User: How does a binder grip a surface where charged side chains surround a few greasy ones? The target is a bacterial nucleoside 2-deoxyribosyltransferase, and the design is a 77-residue minibinder.

Target: MRVIYLAGPLFTEAERDWHRKTRRLLLEQASRRGEHVEIIWPYELIASEEIAALGAEARAEIFRRCKVGLDRADLLIALLDGTQVDDGTAWEIGYFFATKAADAKIVGIRTDFRRAGESEHAIVNAMVEMACDVIVNTQAGLQEAVFGPDRAHDVDGEIAYSAGIGRA

Starting binder: NISGLSSEELKAIIQEFIEEMKTKPLSKDEKERILDTVEEIAAKSGLGHMLDEIYMAFYKDDAEAIAVLRQLIAAIQ

The two are predicted to dock like this:
Amino acid sequence: MRVIYLAGPLFTEAERDWHRKTRRLLLEQASRRGEHVEIIWPYELIASEEIAALGAEARAEIFRRCKVGLDRADLLIALLDGTQVDDGTAWEIGYFFATKAADAKIVGIRTDFRRAGESEHAIVNAMVEMACDVIVNTQAGLQEAVFGPDRAHDVDGEIAYSAGIGRA
Amino acid sequence: NISGLSSEELKAIIQEFIEEMKTKPLSKDEKERILDTVEEIAAKSGLGHMLDEIYMAFYKDDAEAIAVLRQLIAAIQ
Repeated sequence: MRVIYLAGPLFTEAERDWHRKTRRLLLEQASRRGEHVEIIWPYELIASEEIAALGAEARAEIFRRCKVGLDRADLLIALLDGTQVDDGTAWEIGYFFATKAADAKIVGIRTDFRRAGESEHAIVNAMVEMACDVIVNTQAGLQEAVFGPDRAHDVDGEIAYSAGIGRA
Repeated sequence: NISGLSSEELKAIIQEFIEEMKTKPLSKDEKERILDTVEEIAAKSGLGHMLDEIYMAFYKDDAEAIAVLRQLIAAIQ
């Protein structure tokens, strides 16, 4: 079972909606492939009632739970949209990069067509961009980066799994 | 909008989804719309921890989806 941490901003309805849809797509692919995955989505780590009960301690508890999630994760998926990468997301990328197992991966996804890097060729800031093993720009690209190509519908009919890849 | 609905009203909505699934196969779009409402109900009911299992069941087959929706109904207080 793989543990996947979904990093990214959660401040707007659109951001939360994007993550909900992404979680569903990941679980759909996992189900189709017979894989079990656990999705750690920070929005769900603490309930509103618990936040109210903790009061001033809520932010420390949120931070602690996010770190536990990052320590458990085998894969970090990071939404890089925006005129700047979200500072919480950038911190999570840096922490995971420094602490992860050697085979754990960081997959960035940027659907924003605006560039946010410091040079003409940069997608985002170099510290974020270089920490990612790959940056994709579509949901299909994300699913392929996480699960590999969909072998069920090899166009050429070489379902003998042509040593691992159908073409796009 | 499920805001302001009682637990019994929330259970009834889920039961309606179950009956619909028993009568015909649902398209992906229909499943996604059901999942939108189910996610909202789970969050309101403090049952967000069930969502991974619910999604996995929905994408496996309708019988598993029905079984997990019955579990969700049973968990709503």

Expert: It has to pair charges while covering nonpolar surface. All structures and outcomes here come from computation, not experiment. Initially, acidic side chains on the binder's second helix meet target Arg20 and Arg24, while its third helix lies against target Arg23 and Leu27. Each round mutates the best design so far, called the reference.

User: Is binding impaired by S45K with G48S?

Expert: No, it's predicted to be enhanced. Binder Gly48, in the third helix, only grazes target Arg23 and Glu44, whereas serine rests against Glu44. Binder position 45 makes no lasting contact either way. The added packing may help, but neither mutation is isolated. Both enter the reference.

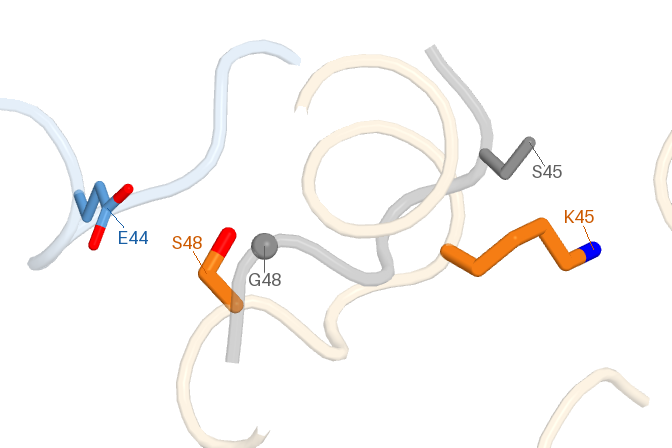
G48S and S45K with target Glu44, showing old side chains in gray, new ones in orange and target residues in blue. Each close-up shows one of several predicted models, with close polar atoms joined by dashes; the discussion ignores those that don't recur across predictions.

User: Is Y55I an improvement or a regression?

Expert: A predicted improvement, and it is kept. Like tyrosine, this third-helix isoleucine touches target Arg23, Arg24 and Leu27. Target Arg24 also gains a backbone hydrogen bond with binder Glu32 and packing from binder Leu35, so the compact, branched side chain may let its neighbours settle closer.

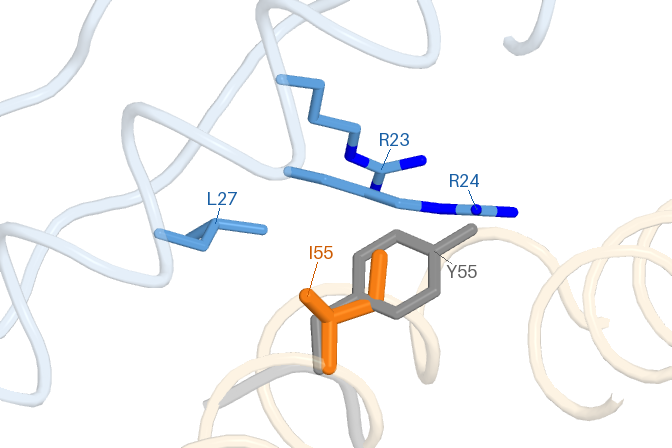
Y55I with target Arg23, Arg24 and Leu27.

User: What happens to binding with E39L and D52G?

Expert: It is predicted to deteriorate sharply, so both are dropped. In the reference, binder Glu39 forms a salt bridge with target Arg24, while binder Asp52 pairs with target Arg23 and hydrogen-bonds to the backbone of target Ile39. Neither replacement side chain can do this, and the variant cannot be placed reliably.

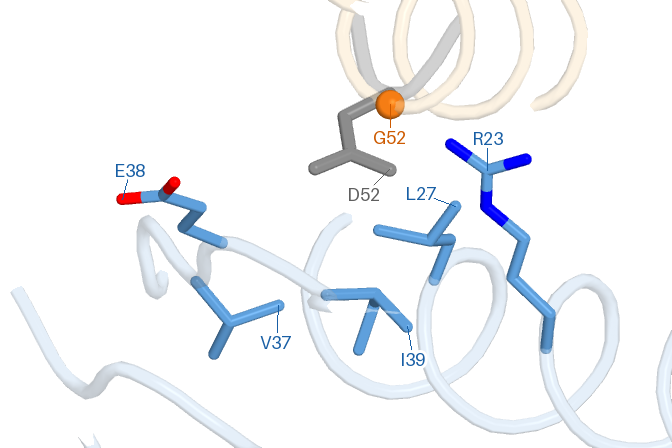
D52G overlaid on the earlier pose, with target Arg23, Leu27 and Ile39.

User: Do L35I, S48Q and L51K impair binding?

Expert: Yes, severely in the prediction, and the reference stands. Binder Lys51 trades packing against target Arg23 for a salt bridge with target Glu44, which binder residue 48 stops touching. Binder residues 32 and 35 lose their backbone hydrogen bonds with target Arg24. The losses apparently outweigh the gains, though no single mutation can be blamed.

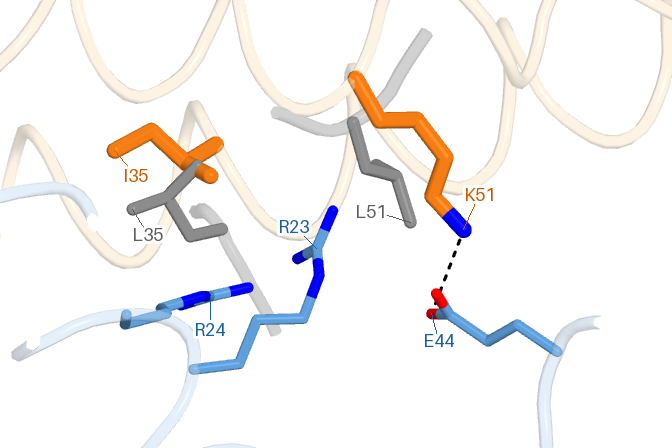
L51K and L35I with target Arg23, Arg24 and Glu44.

User: Is K28E a step forward or back?

Expert: A step back for modelled binding, so it is discarded. Binder Lys28, in the second helix, forms a salt bridge with target Glu28. Glutamate puts two negative charges together instead, and they probably repel.

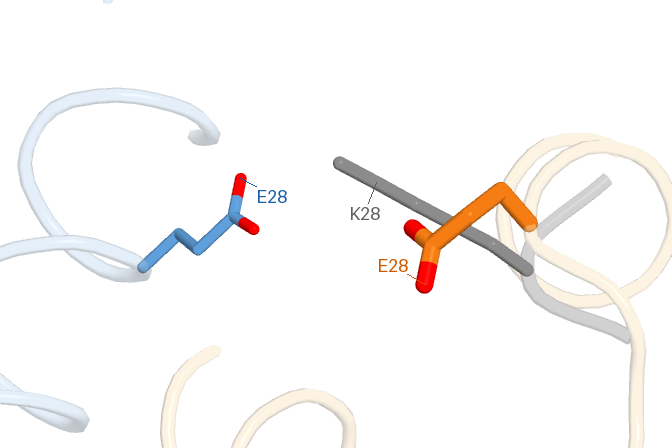
K28E with target Glu28.

User: How does binding respond to Y59K?

Expert: It is expected to fall steeply, so tyrosine stays. Binder Tyr59, in the third helix, lies against target Arg24 and Glu28, while the lysine variant has no trustworthy bound arrangement. A flexible cation may substitute poorly for a broad ring beside arginine.

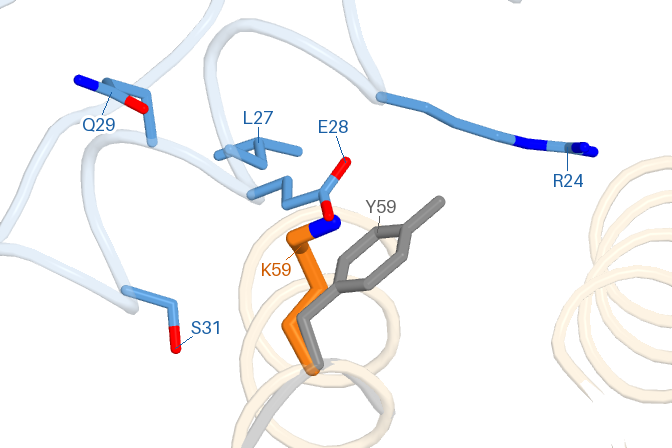
Y59K overlaid on the earlier pose, with target Arg24, Leu27 and Glu28.

User: Is binding impaired by L35K, E39I and Y59F?

Expert: Yes, heavily by prediction, and none is kept. Phenylalanine preserves the ring, but target Arg24 loses an acidic partner and would face a positive charge in place of leucine. That explanation is tentative, since the new contacts are uncertain.

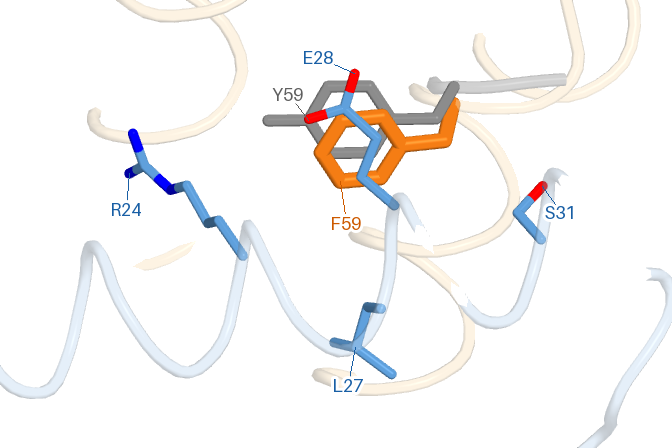
Y59F overlaid on the earlier pose, with target Arg24, Leu27 and Glu28.

User: Do K28Y, L35D and Y59K bring improvement or regression?

Expert: A large computed regression, with no dependable docking, so the reference holds. Y59K is already damaging alone. The others remove the charge partner of target Glu28 and the leucine against target Arg24, at unknown individual cost.

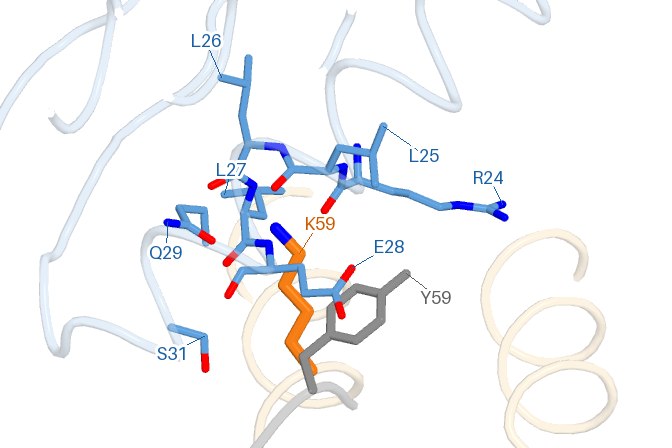
Y59K overlaid on the earlier pose, with target Arg24, Glu28 and Ser31.

User: What happens when the binder carries E32Q, L35E and Y59Q?

Expert: Predicted binding deteriorates greatly, and all are rejected. The three original residues contact target Arg24, and where their replacements sit is unclear. An acid at binder position 35 seemingly cannot make up for the removed salt bridge and packing.

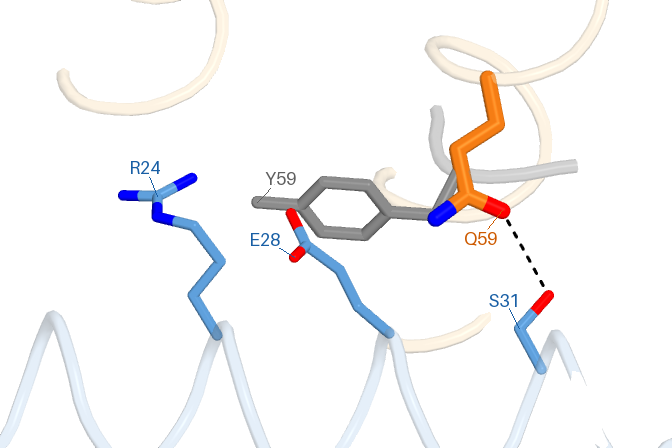
Y59Q with target Arg24, Glu28 and Ser31.

User: Do L51I and D52N weaken binding?

Expert: No, it's predicted to be preserved, though without a gain the reference stays. Binder Ile51 only brushes target Arg23 and Glu44. Binder Asn52 keeps the packing against target Leu27 and Ile39 and the hydrogen bond to the latter's backbone. It gives up the salt bridge to target Arg23, but binder Glu39 picks one up, perhaps compensating.

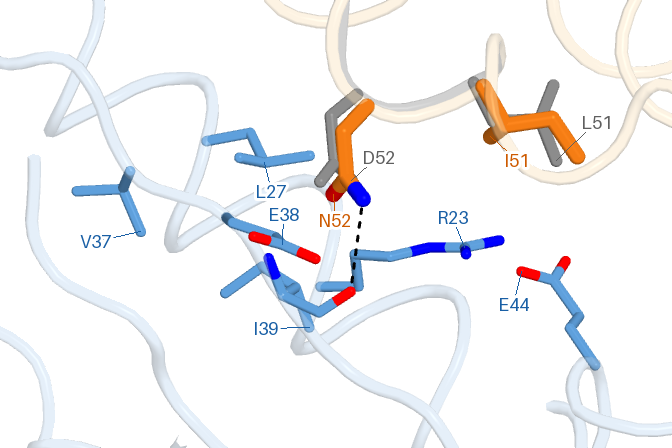
D52N and L51I with target Arg23, Leu27, Ile39 and Glu44.

User: Is the variant with L35I, A43F and D52S an improvement or a regression?

Expert: A large predicted improvement, and it becomes the reference. In the second helix, binder Phe43 reaches target Tyr43 and Glu44, where alanine has no stable contact. Binder Ser52 retains the hydrogen bond to target Ile39 and touches target Leu27 and Glu38, while binder Glu39 takes over pairing with target Arg23. Binder Ile35 still leans on target Arg24. The added aromatic surface plausibly helps, but the credit belongs to the trio.

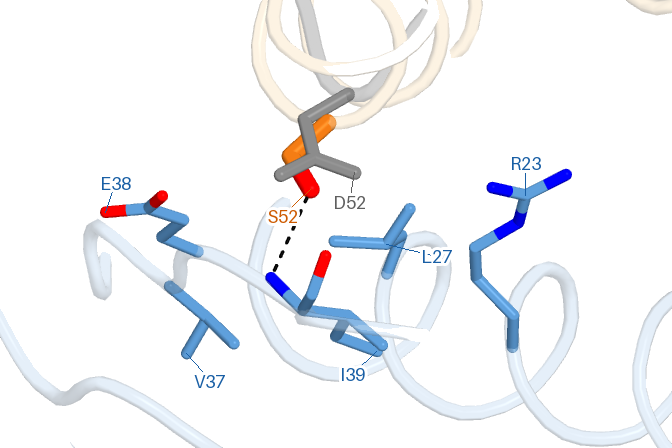
D52S with target Arg23, Leu27, Glu38 and Ile39.

User: What becomes of binding with I35W, K45A and S48K?

Expert: It drops sharply in the model, so none carries forward. In the current reference, binder Lys45 pairs with target Glu49 and binder Ser48 touches target Glu44. Alanine removes that pairing and tryptophan may crowd target Arg24, though no credible placement emerges to check this.

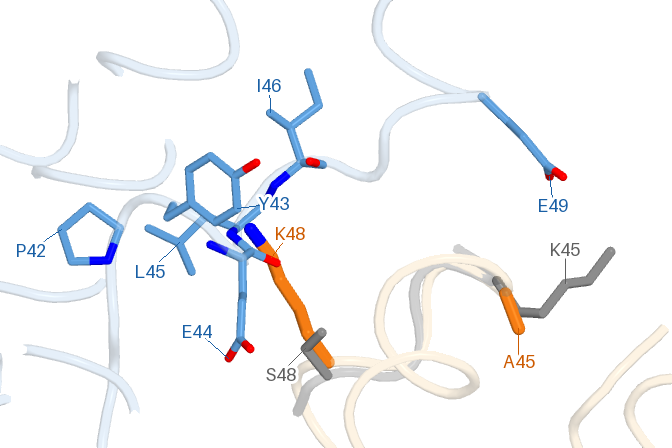
S48K and K45A overlaid on the earlier pose, with target Tyr43, Glu44 and Glu49.

User: Is binding impaired by I35Y?

Expert: Yes, the predicted loss is large, and isoleucine stays. Binder Ile35 fits against target Arg24, whereas the tyrosine variant finds no convincing fit. The position probably suits a modest aliphatic side chain better than a bulky ring.

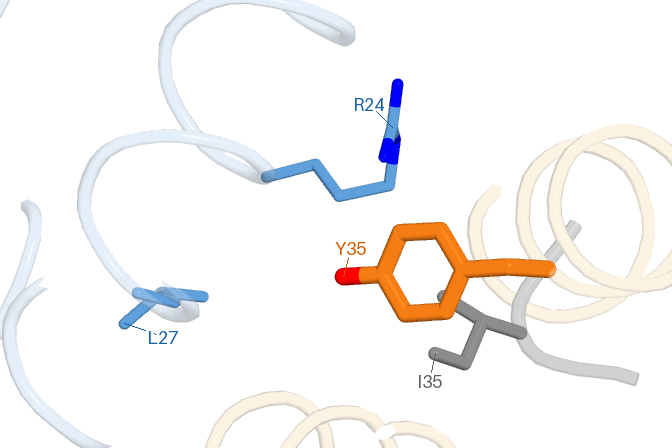
I35Y with target Arg24 and Leu27.

User: Are K45I, S52N and M56L an advance or a setback?

Expert: A major setback for computed binding, leaving the reference unchanged. Binder Met56, in the third helix, spans target Leu27, Ser31, His36 and Val37, while leucine reaches only Leu27. The salt bridge to target Glu49 also disappears. Binder Asn52 keeps the hydrogen bond to target Ile39, so the other mutations seem likelier causes.

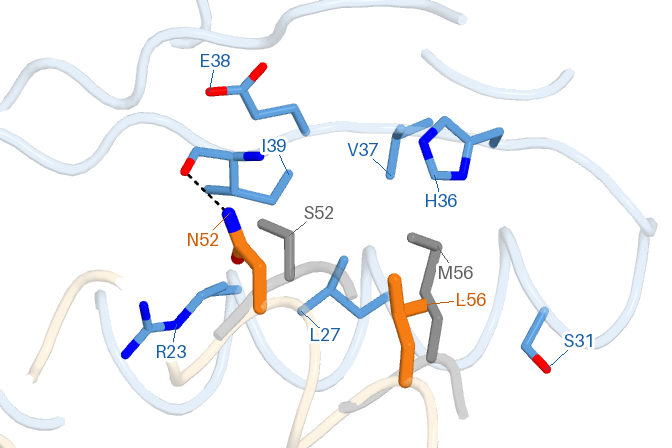
M56L and S52N with target Leu27, Ser31, His36, Val37 and Ile39.

User: What happens to binding with E39Y, S52M and I55L?

Expert: It is expected to deteriorate greatly, and they are set aside. Tyrosine cannot reproduce binder Glu39's salt bridges to target Arg23 and Arg24, methionine lacks binder Ser52's hydroxyl, and leucine reshapes the surface facing target Leu27. Any could matter, as the variant's contacts are unresolved.

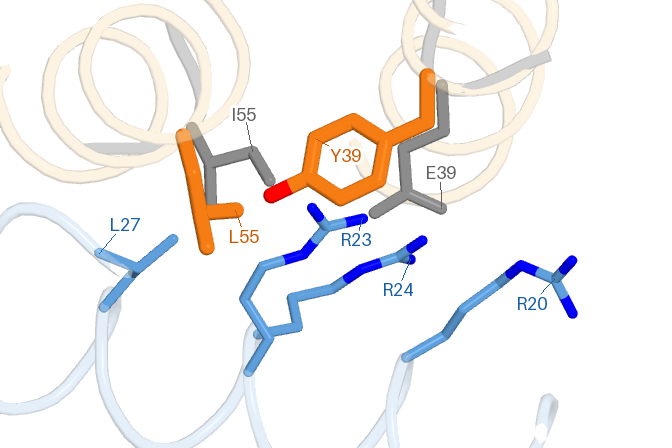
E39Y and I55L overlaid on the earlier pose, with target Arg23, Arg24 and Leu27.

User: Do I2V and L51I impair binding?

Expert: No, predicted binding is about level, and neither is adopted. Binder residue 2, in a loop, has no lasting target contact, and binder residue 51 skims target Arg23 and Glu44 either way.

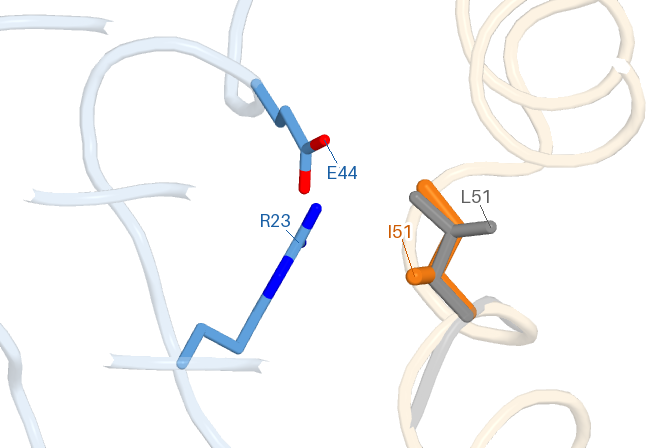
L51I with target Arg23 and Glu44.

User: Which design is best overall?

Expert: The one carrying L35I, A43F, S45K, G48S, D52S and Y55I, which is predicted to bind far better than the start.

Its sequence: NISGLSSEELKAIIQEFIEEMKTKPLSKDEKERIIDTVEEIAFKKGLSHMLSEIIMAFYKDDAEAIAVLRQLIAAIQ

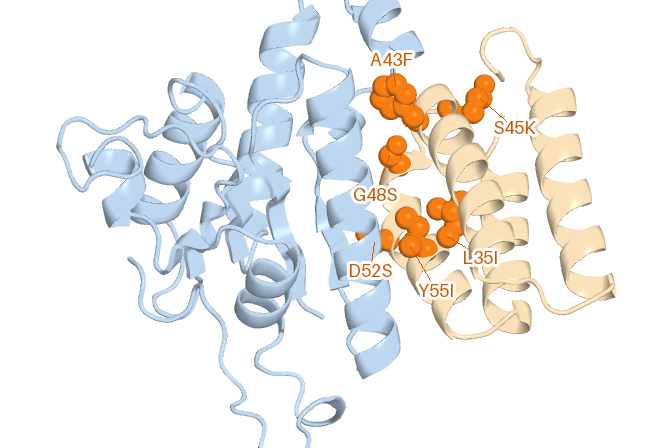
The final complex, with the target pale blue, the binder pale orange and side chains that differ from the start as orange spheres.

User: What does this target want from a binder?

Expert: The predictions favor complementary charges around close packing. Binder Glu32, Asp36 and Glu39 engage target Arg24, with Glu39 also reaching target Arg23, while binder Lys28 and Lys45 pair with target Glu28 and Glu49.

For packing, they favor a binder with a medium aliphatic residue at 35, isoleucine at 55, methionine at 56, and aromatic rings at 43 and 59. Small polar residues suit binder positions 48 and 52, the latter hydrogen-bonding to the backbone of target Ile39. Several of these preferences rest only on contacts or grouped mutations.

The clearest things to avoid in the binder are glutamate at 28, tyrosine at 35 and lysine at 59. Every combination that removes the acid at 39 or puts a charge at 35 is also predicted to bind far worse.